# A minibinder against dephospho-CoA kinase

The starting design is a 70-residue minibinder that lays a strand and a helix against dephospho-CoA kinase from Bacillota. Binding has not been measured, and every structure and outcome here is computed.

Target: MRIPVIGLTGQTGAGKSTVAGMLKQRGYCVIDADAVARSVMAPGSPVLDSLAEAFGRAVIKSDGSLDRAALAKAAFASREATLKLNAVTHPPIDREIRKRIRAAARQGAGAVVLDAAALLESPSAKRCDYIAVVCAQEQLRLERIVKRDGLTVEQARRRIGAQMPALEYLLAADIIILAGPPFDLEEQVNRLAAMIDAVAVKNERAQTPGDKENEDE

Starting design: KLVERRRRIRIDSNKSSDEIYEKILEEIEKIRKQGGSPLLLFKPRPSPDDEDGFKKNKLEFLIIYDKDED

Backbone model:
Amino acid sequence: MRIPVIGLTGQTGAGKSTVAGMLKQRGYCVIDADAVARSVMAPGSPVLDSLAEAFGRAVIKSDGSLDRAALAKAAFASREATLKLNAVTHPPIDREIRKRIRAAARQGAGAVVLDAAALLESPSAKRCDYIAVVCAQEQLRLERIVKRDGLTVEQARRRIGAQMPALEYLLAADIIILAGPPFDLEEQVNRLAAMIDAVAVKNERAQTPGDKENEDE
Amino acid sequence: KLVERRRRIRIDSNKSSDEIYEKILEEIEKIRKQGGSPLLLFKPRPSPDDEDGFKKNKLEFLIIYDKDED
Repeated sequence: MRIPVIGLTGQTGAGKSTVAGMLKQRGYCVIDADAVARSVMAPGSPVLDSLAEAFGRAVIKSDGSLDRAALAKAAFASREATLKLNAVTHPPIDREIRKRIRAAARQGAGAVVLDAAALLESPSAKRCDYIAVVCAQEQLRLERIVKRDGLTVEQARRRIGAQMPALEYLLAADIIILAGPPFDLEEQVNRLAAMIDAVAVKNERAQTPGDKENEDE
Repeated sequence: KLVERRRRIRIDSNKSSDEIYEKILEEIEKIRKQGGSPLLLFKPRPSPDDEDGFKKNKLEFLIIYDKDED
């Protein structure tokens, strides 16, 4: 049984987490891809063995848990190391996301919202039937990152610059949610929710066999 | 009485991201100044009639908004 997948992503500092929270409050099935990534790299995971093989055993603490600081130092030392990290971690994360989508379908969900900050850079983008992108003006995002994370303006600009360009988000989007004044976020989320419902109903009708009704055979 | 309306925006895709974003905001502000209330921004899926090479260099957006009749 296959159900529609609505990707939810956005520019850093734009308010994606607020939108995700509003959908959760309304009872939608939201899969948090960052939480999935953390669970895949929990102590005892075979992914940790693969990380140790790729980056050395110093990335694993004596208690078997991931040394996140050591991994970050090793993996972000070069572009090549970053690509190696992605090659190790993307397949098991994608596999777990697929499992959770199938589980949601078995539990009767009509659609899934896949909440992923790095959606467009991951294999999960291909699984989305629609992509909703949360955007805001750069100045607003910069202010939010500085306040939220205690960064300097220079550090916040580097974080924004490390993300995909805004044009890539606009090209990928089917629905664009504009955060910040003067836009009404609740009204935009109401419209997104209505789309999710419509997509779920359309899919359910396509999945329901008509052969149980007396067709002339 | 409010009537749902649509405004179509076509933008040259060779513009910078900031220029594209600001043009979207300009069109939204025009709607607001005319008494409209913007509700949603779509990027519509391509029409079969728009498949020539000229159309591949354009970005198209659709703003849904409410406005009083007249």

Through Val-free strand pairing, the backbones of binder Leu41 and Lys43 hydrogen-bond with those of target Ile176 and Asp174. Beside them, binder Leu40 rests on target Ile175 and Arg191. The binder's helix sets Tyr21, Leu25 and Ile28 against a target patch that includes Gln137, Leu178 and Phe183. Salt bridges join binder Glu4 to target Arg191 and binder Arg45 to target Asp174. Throughout, residues numbered above 70 are the target's, and the rest are the binder's.

## The helix face and the flanks of the paired strand

With asparagine in place of Leu25, the design behaves in prediction like the template, meaning the best design so far. Leucine lies against target Gln137 and Phe183. The smaller, polar asparagine yields no reliably placed complex, so its contacts are unknown and the tie deserves caution.

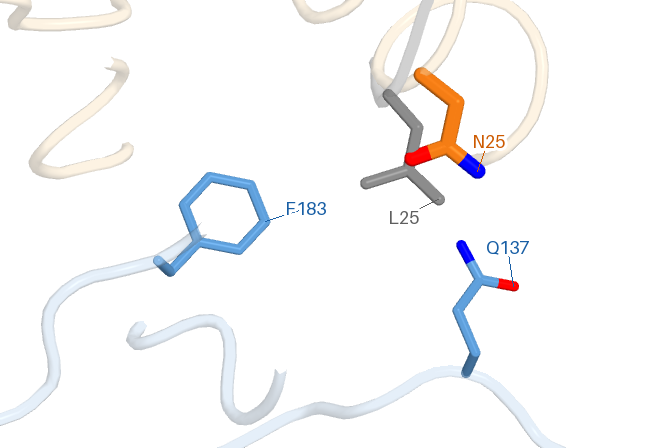
Asparagine (orange) in place of Leu25 (gray), with target Gln137 and Phe183 in blue. Each close-up shows one of several predicted models, with close polar atoms joined by dashes; some don't hold up in repeat predictions, and the text doesn't count them.

Glutamine in place of Phe42 is predicted to leave binding unchanged. Both side chains only graze target Asp174 and Ile175, which suggests that the ring contributes little here. Binder Phe61 picks up a contact with Leu170, but the template stays.

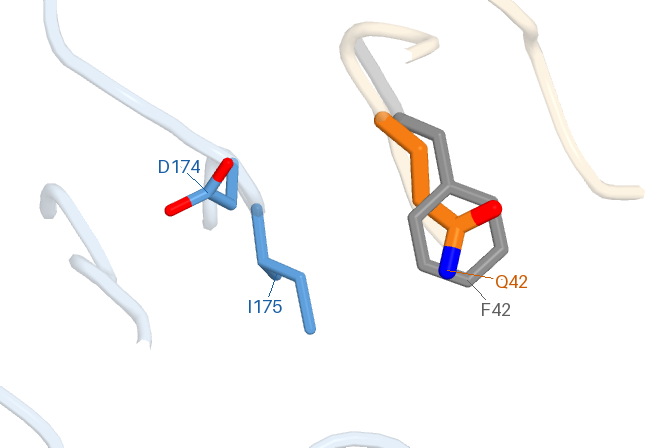
Glutamine in place of Phe42, with target Asp174 and Ile175.

The design with proline in place of Leu39 should bind much as the template does. Leucine rests on target Glu187 and Arg191, whereas proline only brushes Gln188 and Arg191. The Glu4 salt bridge also goes, while binder Pro38 settles against Glu187, perhaps in compensation.

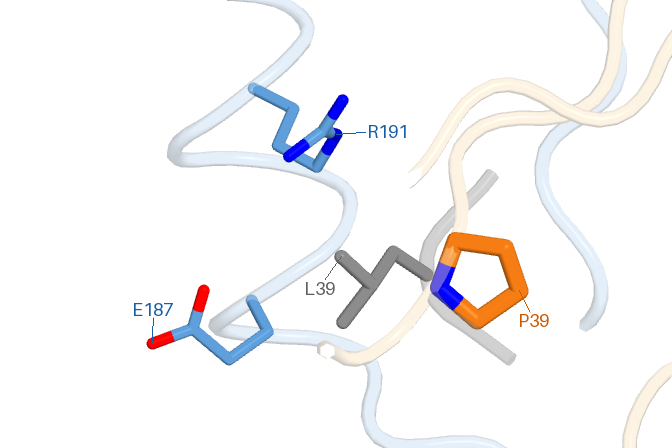
Proline in place of Leu39, with target Glu187 and Arg191.

Serine in place of Asp18 does not move predicted binding. Aspartate sits near the like charge of target Glu138, while serine makes no lasting contact, and binder Phe61 again reaches Leu170. Any repulsion between the two acids appears to cost little.

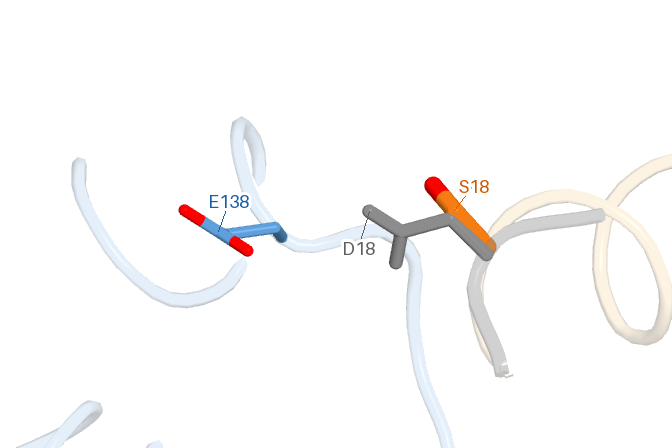
Serine in place of Asp18, with target Glu138.

## The paired strand and the loop leading into it

With valine in place of Leu41, the binder gains predicted affinity, and this design becomes the template. Both residues pair with the backbone of target Ile176 and lean against that residue. The only contact change, Leu25 leaving Gln137, does not explain the gain. Valine's branching near the backbone favors strands and may steady the pairing.

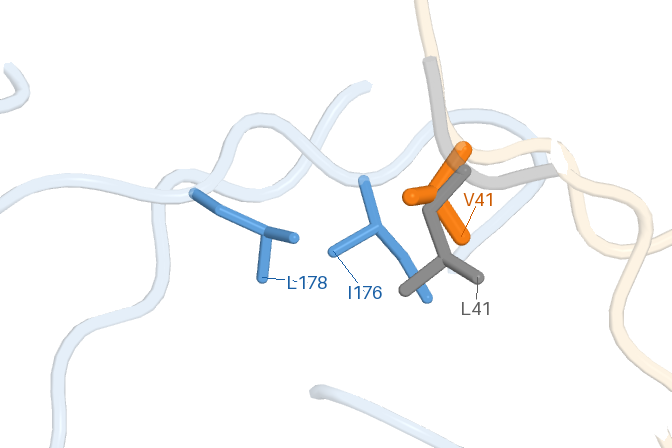
Valine in place of Leu41, with target Ile176 and Leu178.

The design with tyrosine in place of Leu40 is modelled as a compromised binder and is set aside. Leucine touches both target Ile175 and Arg191, but tyrosine keeps only Arg191. The long, polar-tipped ring probably fits poorly between the target's strand and helix.

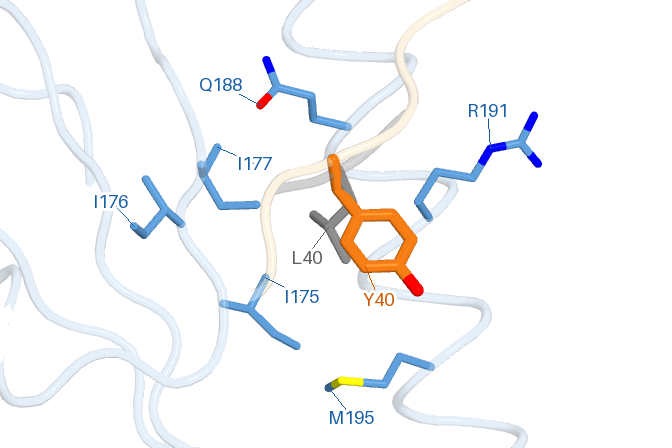
Tyrosine in place of Leu40, with target Ile175, Ile177, Gln188, Arg191 and Met195.

Asparagine in place of Pro38 is predicted to strengthen binding greatly, and it joins Val41 in the template. Proline hardly reaches target Glu187, whereas asparagine makes a backbone hydrogen bond to Arg191. Binder Leu40 now also meets Leu192, and Ile64 meets Arg191, although Tyr21 loses a hydrogen bond to the Ala179 backbone and Lys43 leaves Ala173. Removing the rigid proline ring may let the loop and strand seat more closely against the target's helix.

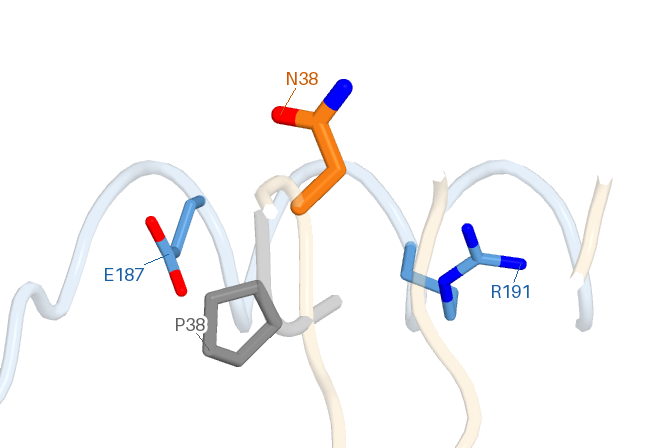
Asparagine in place of Pro38, with target Glu187 and Arg191 and the old binder laid onto the new pose.

## Around the target's Arg191, Glu187 and Gln137

The design with leucine in place of Glu4 should bind about as well as the template. The salt bridge to target Arg191 gives way to a glancing contact. Such ion pairs often contribute little when water competes for both charges, which may be the case here.

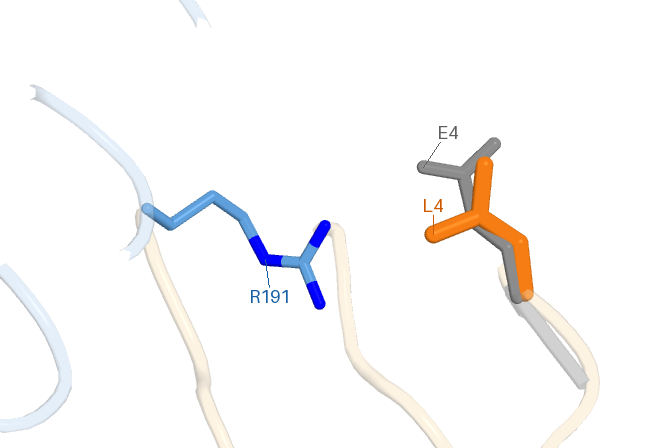
Leucine in place of Glu4, with target Arg191.

Asparagine in place of Asp18 makes no clear difference to computed binding. In this template the aspartate has no stable partner, and the neutral amide only skims target Gln137 and Glu138. As with serine, removing the charge brings no evident benefit.

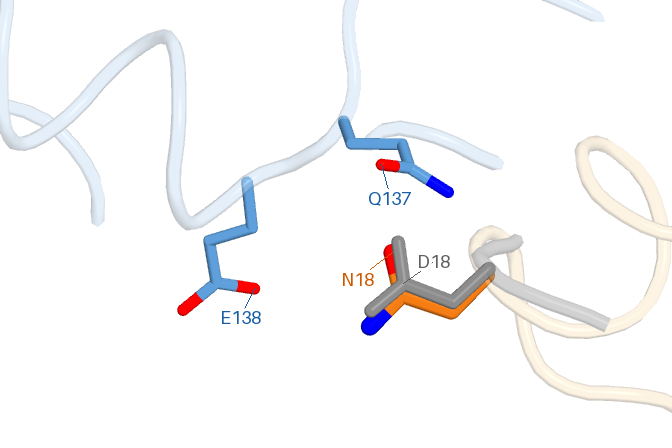
Asparagine in place of Asp18, with target Gln137 and Glu138.

With lysine in place of Leu39, the binder loses a great deal of predicted affinity. Leucine makes a backbone hydrogen bond to target Glu187, while lysine holds no contact and the binder sits in a different pose. Proline was tolerated here in an earlier template, so the trouble may be a positive charge near Arg191 more than the loss of leucine.

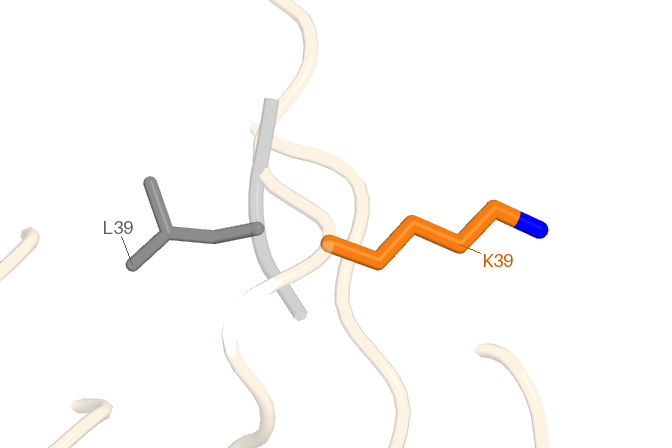
Lysine in place of Leu39, with the old binder laid onto the new pose.

The design with tyrosine in place of Leu25 is modelled as equivalent to the template. Leucine lies on target Pro182 and Phe183, while the larger ring covers Gln137, Leu178 and Phe183. Binder Tyr21 trades Gln137 for Leu170, and Lys43 gains packing against Asp174. The patch seems to accommodate extra bulk without rewarding it.

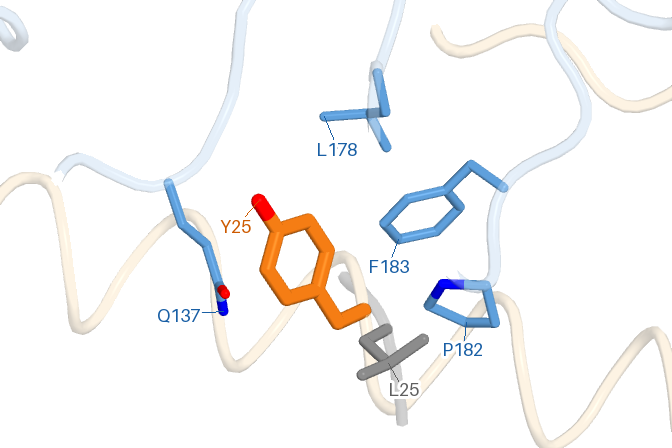
Tyrosine in place of Leu25, with target Gln137, Leu178, Pro182 and Phe183.

Alanine in place of Glu4 is predicted to leave binding as it is. The short side chain gives up the salt bridge to target Arg191 and finds no other partner, while Tyr21 gains Leu170. Together with the leucine result, this suggests that the bridge is dispensable.

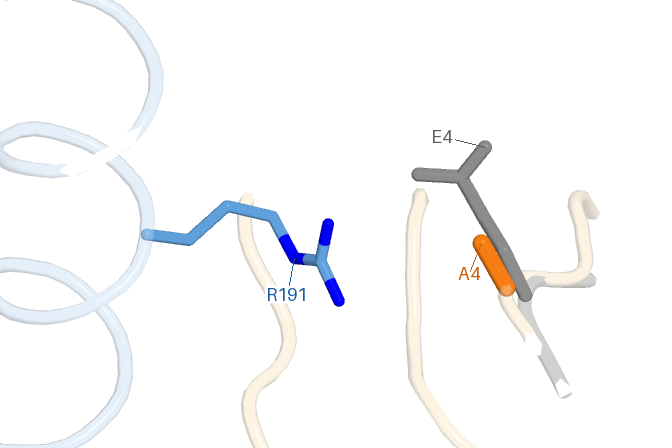
Alanine in place of Glu4, with target Arg191.

With valine in place of Ile64, the binder should hold the target as the template does. Both residues reach target Arg191 from the binder's third strand, so isoleucine's extra carbon appears unnecessary.

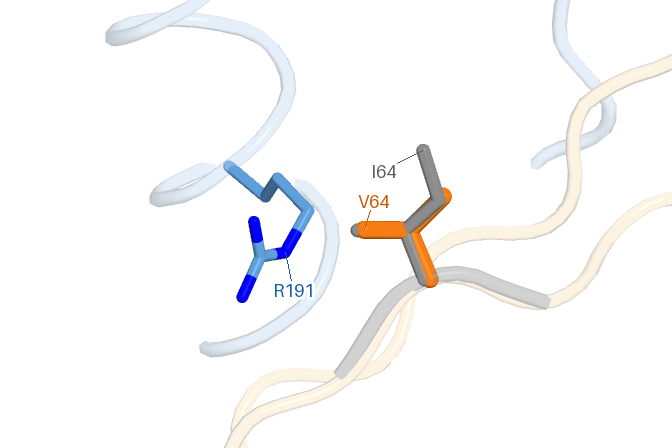
Valine in place of Ile64, with target Arg191.

Phenylalanine in place of Tyr21 does not shift expected binding. The ring stays against target Gln137 and Leu178 and loses only Ala136. Whatever this position contributes probably comes from the ring, with little owed to the hydroxyl.

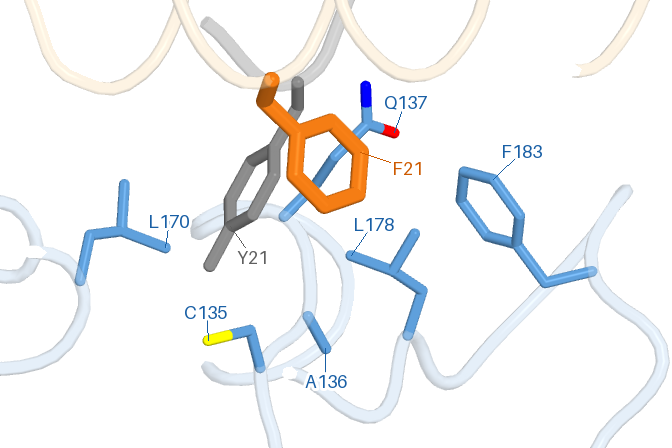
Phenylalanine in place of Tyr21, with target Ala136, Gln137, Leu170 and Leu178.

## The binder's sheet and the helix beside it

With aspartate in place of Leu40, predicted affinity falls sharply. Leucine nestles among target Ile175, Gln188, Arg191 and Leu192, and the aspartate design cannot be placed with confidence. Its contacts are therefore unknown, but burying a short, charged side chain in this largely nonpolar site is likely to be costly, even beside an arginine.

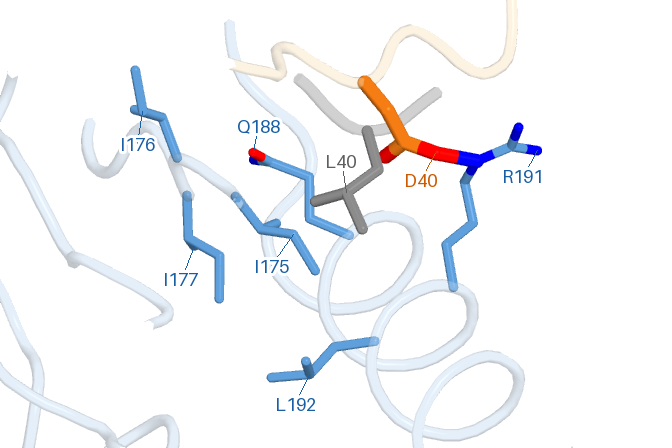
Aspartate in place of Leu40, with target Ile175, Gln188, Arg191 and Leu192.

The design with glutamine in place of Val41 behaves in prediction as a severely compromised binder. The backbone hydrogen bond to target Ile176 survives, but the side chain moves from Ile176 to Leu178, and Lys43 loses Leu170. Backbone pairing alone seems insufficient without a nonpolar side chain against Ile176.

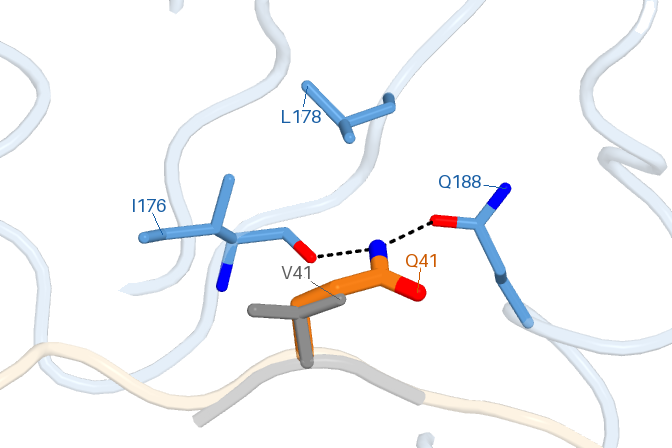
Glutamine in place of Val41, with target Ile176, Leu178 and Gln188.

Isoleucine in place of Leu2 is predicted to have no clear effect on binding. Neither residue keeps contact with the target from this end of the first strand. Binder Tyr21 gains Leu170, again without changing the outcome.

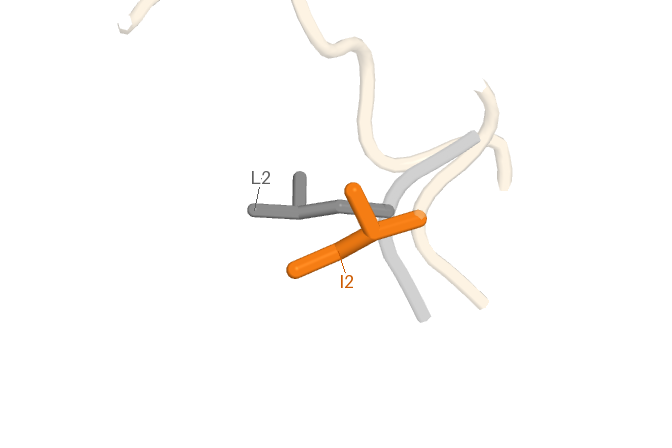
Isoleucine in place of Leu2.

With asparagine in place of Leu25, now alongside Asn38 and Val41, the design should bind more avidly than the template, and it is carried forward. Leucine touches target Pro182 and Phe183, while asparagine keeps only Phe183. Binder Asp18 now meets Gln137 and hydrogen-bonds to the Glu138 backbone, Tyr21 reaches Leu170, and Arg45 loses its hydrogen bond to the Asp129 backbone. The smaller residue may let the helix settle toward Gln137 and Glu138. The same substitution gave an uncertain tie in the starting design, so its benefit seems to depend on the intervening changes.

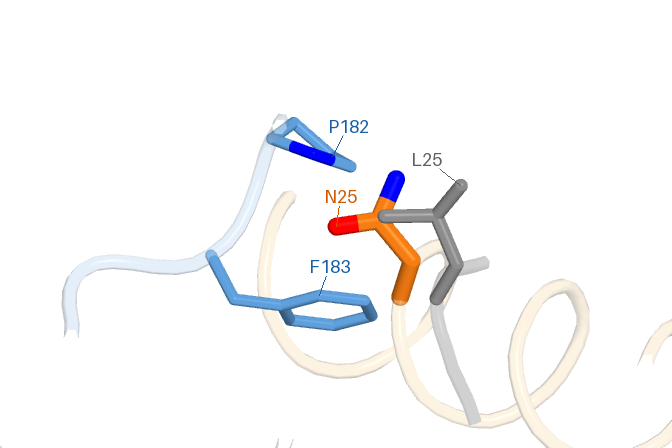
Asparagine in place of Leu25, with target Pro182 and Phe183.

## The whole interface

The best design combines asparagine in place of Leu25, asparagine in place of Pro38 and valine in place of Leu41. It is predicted to bind far better than the starting design, and its interface is modelled with confidence.

Final design: KLVERRRRIRIDSNKSSDEIYEKINEEIEKIRKQGGSNLLVFKPRPSPDDEDGFKKNKLEFLIIYDKDED

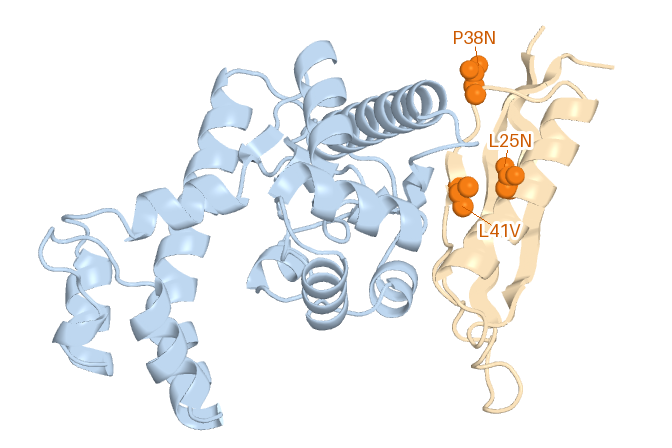
The final complex, with the target in pale blue, the binder in pale orange and side chains that differ from the start as orange spheres.

The predictions favor a binder that pairs its backbone with target Asp174 and Ile176 and backs that pairing with aliphatic side chains. Leucine suits position 40, between Ile175 and the helix bearing Arg191 and Leu192, and valine suits position 41, against Ile176. In the preceding loop, asparagine does much better than proline at 38, with the backbone at 38 and 39 hydrogen-bonding to the target's helix.

The binder's own helix is more forgiving. Either tyrosine or phenylalanine serves at 21 against Leu178, and asparagine is favored at 25 beside Phe183 once Asn38 and Val41 are present. The substitutions tried at 2, 4, 18, 42 and 64 make little predicted difference. The predictions argue against tyrosine or aspartate at 40, glutamine at 41 and lysine at 39, so added bulk, polarity or charge in that short stretch is the main thing to avoid.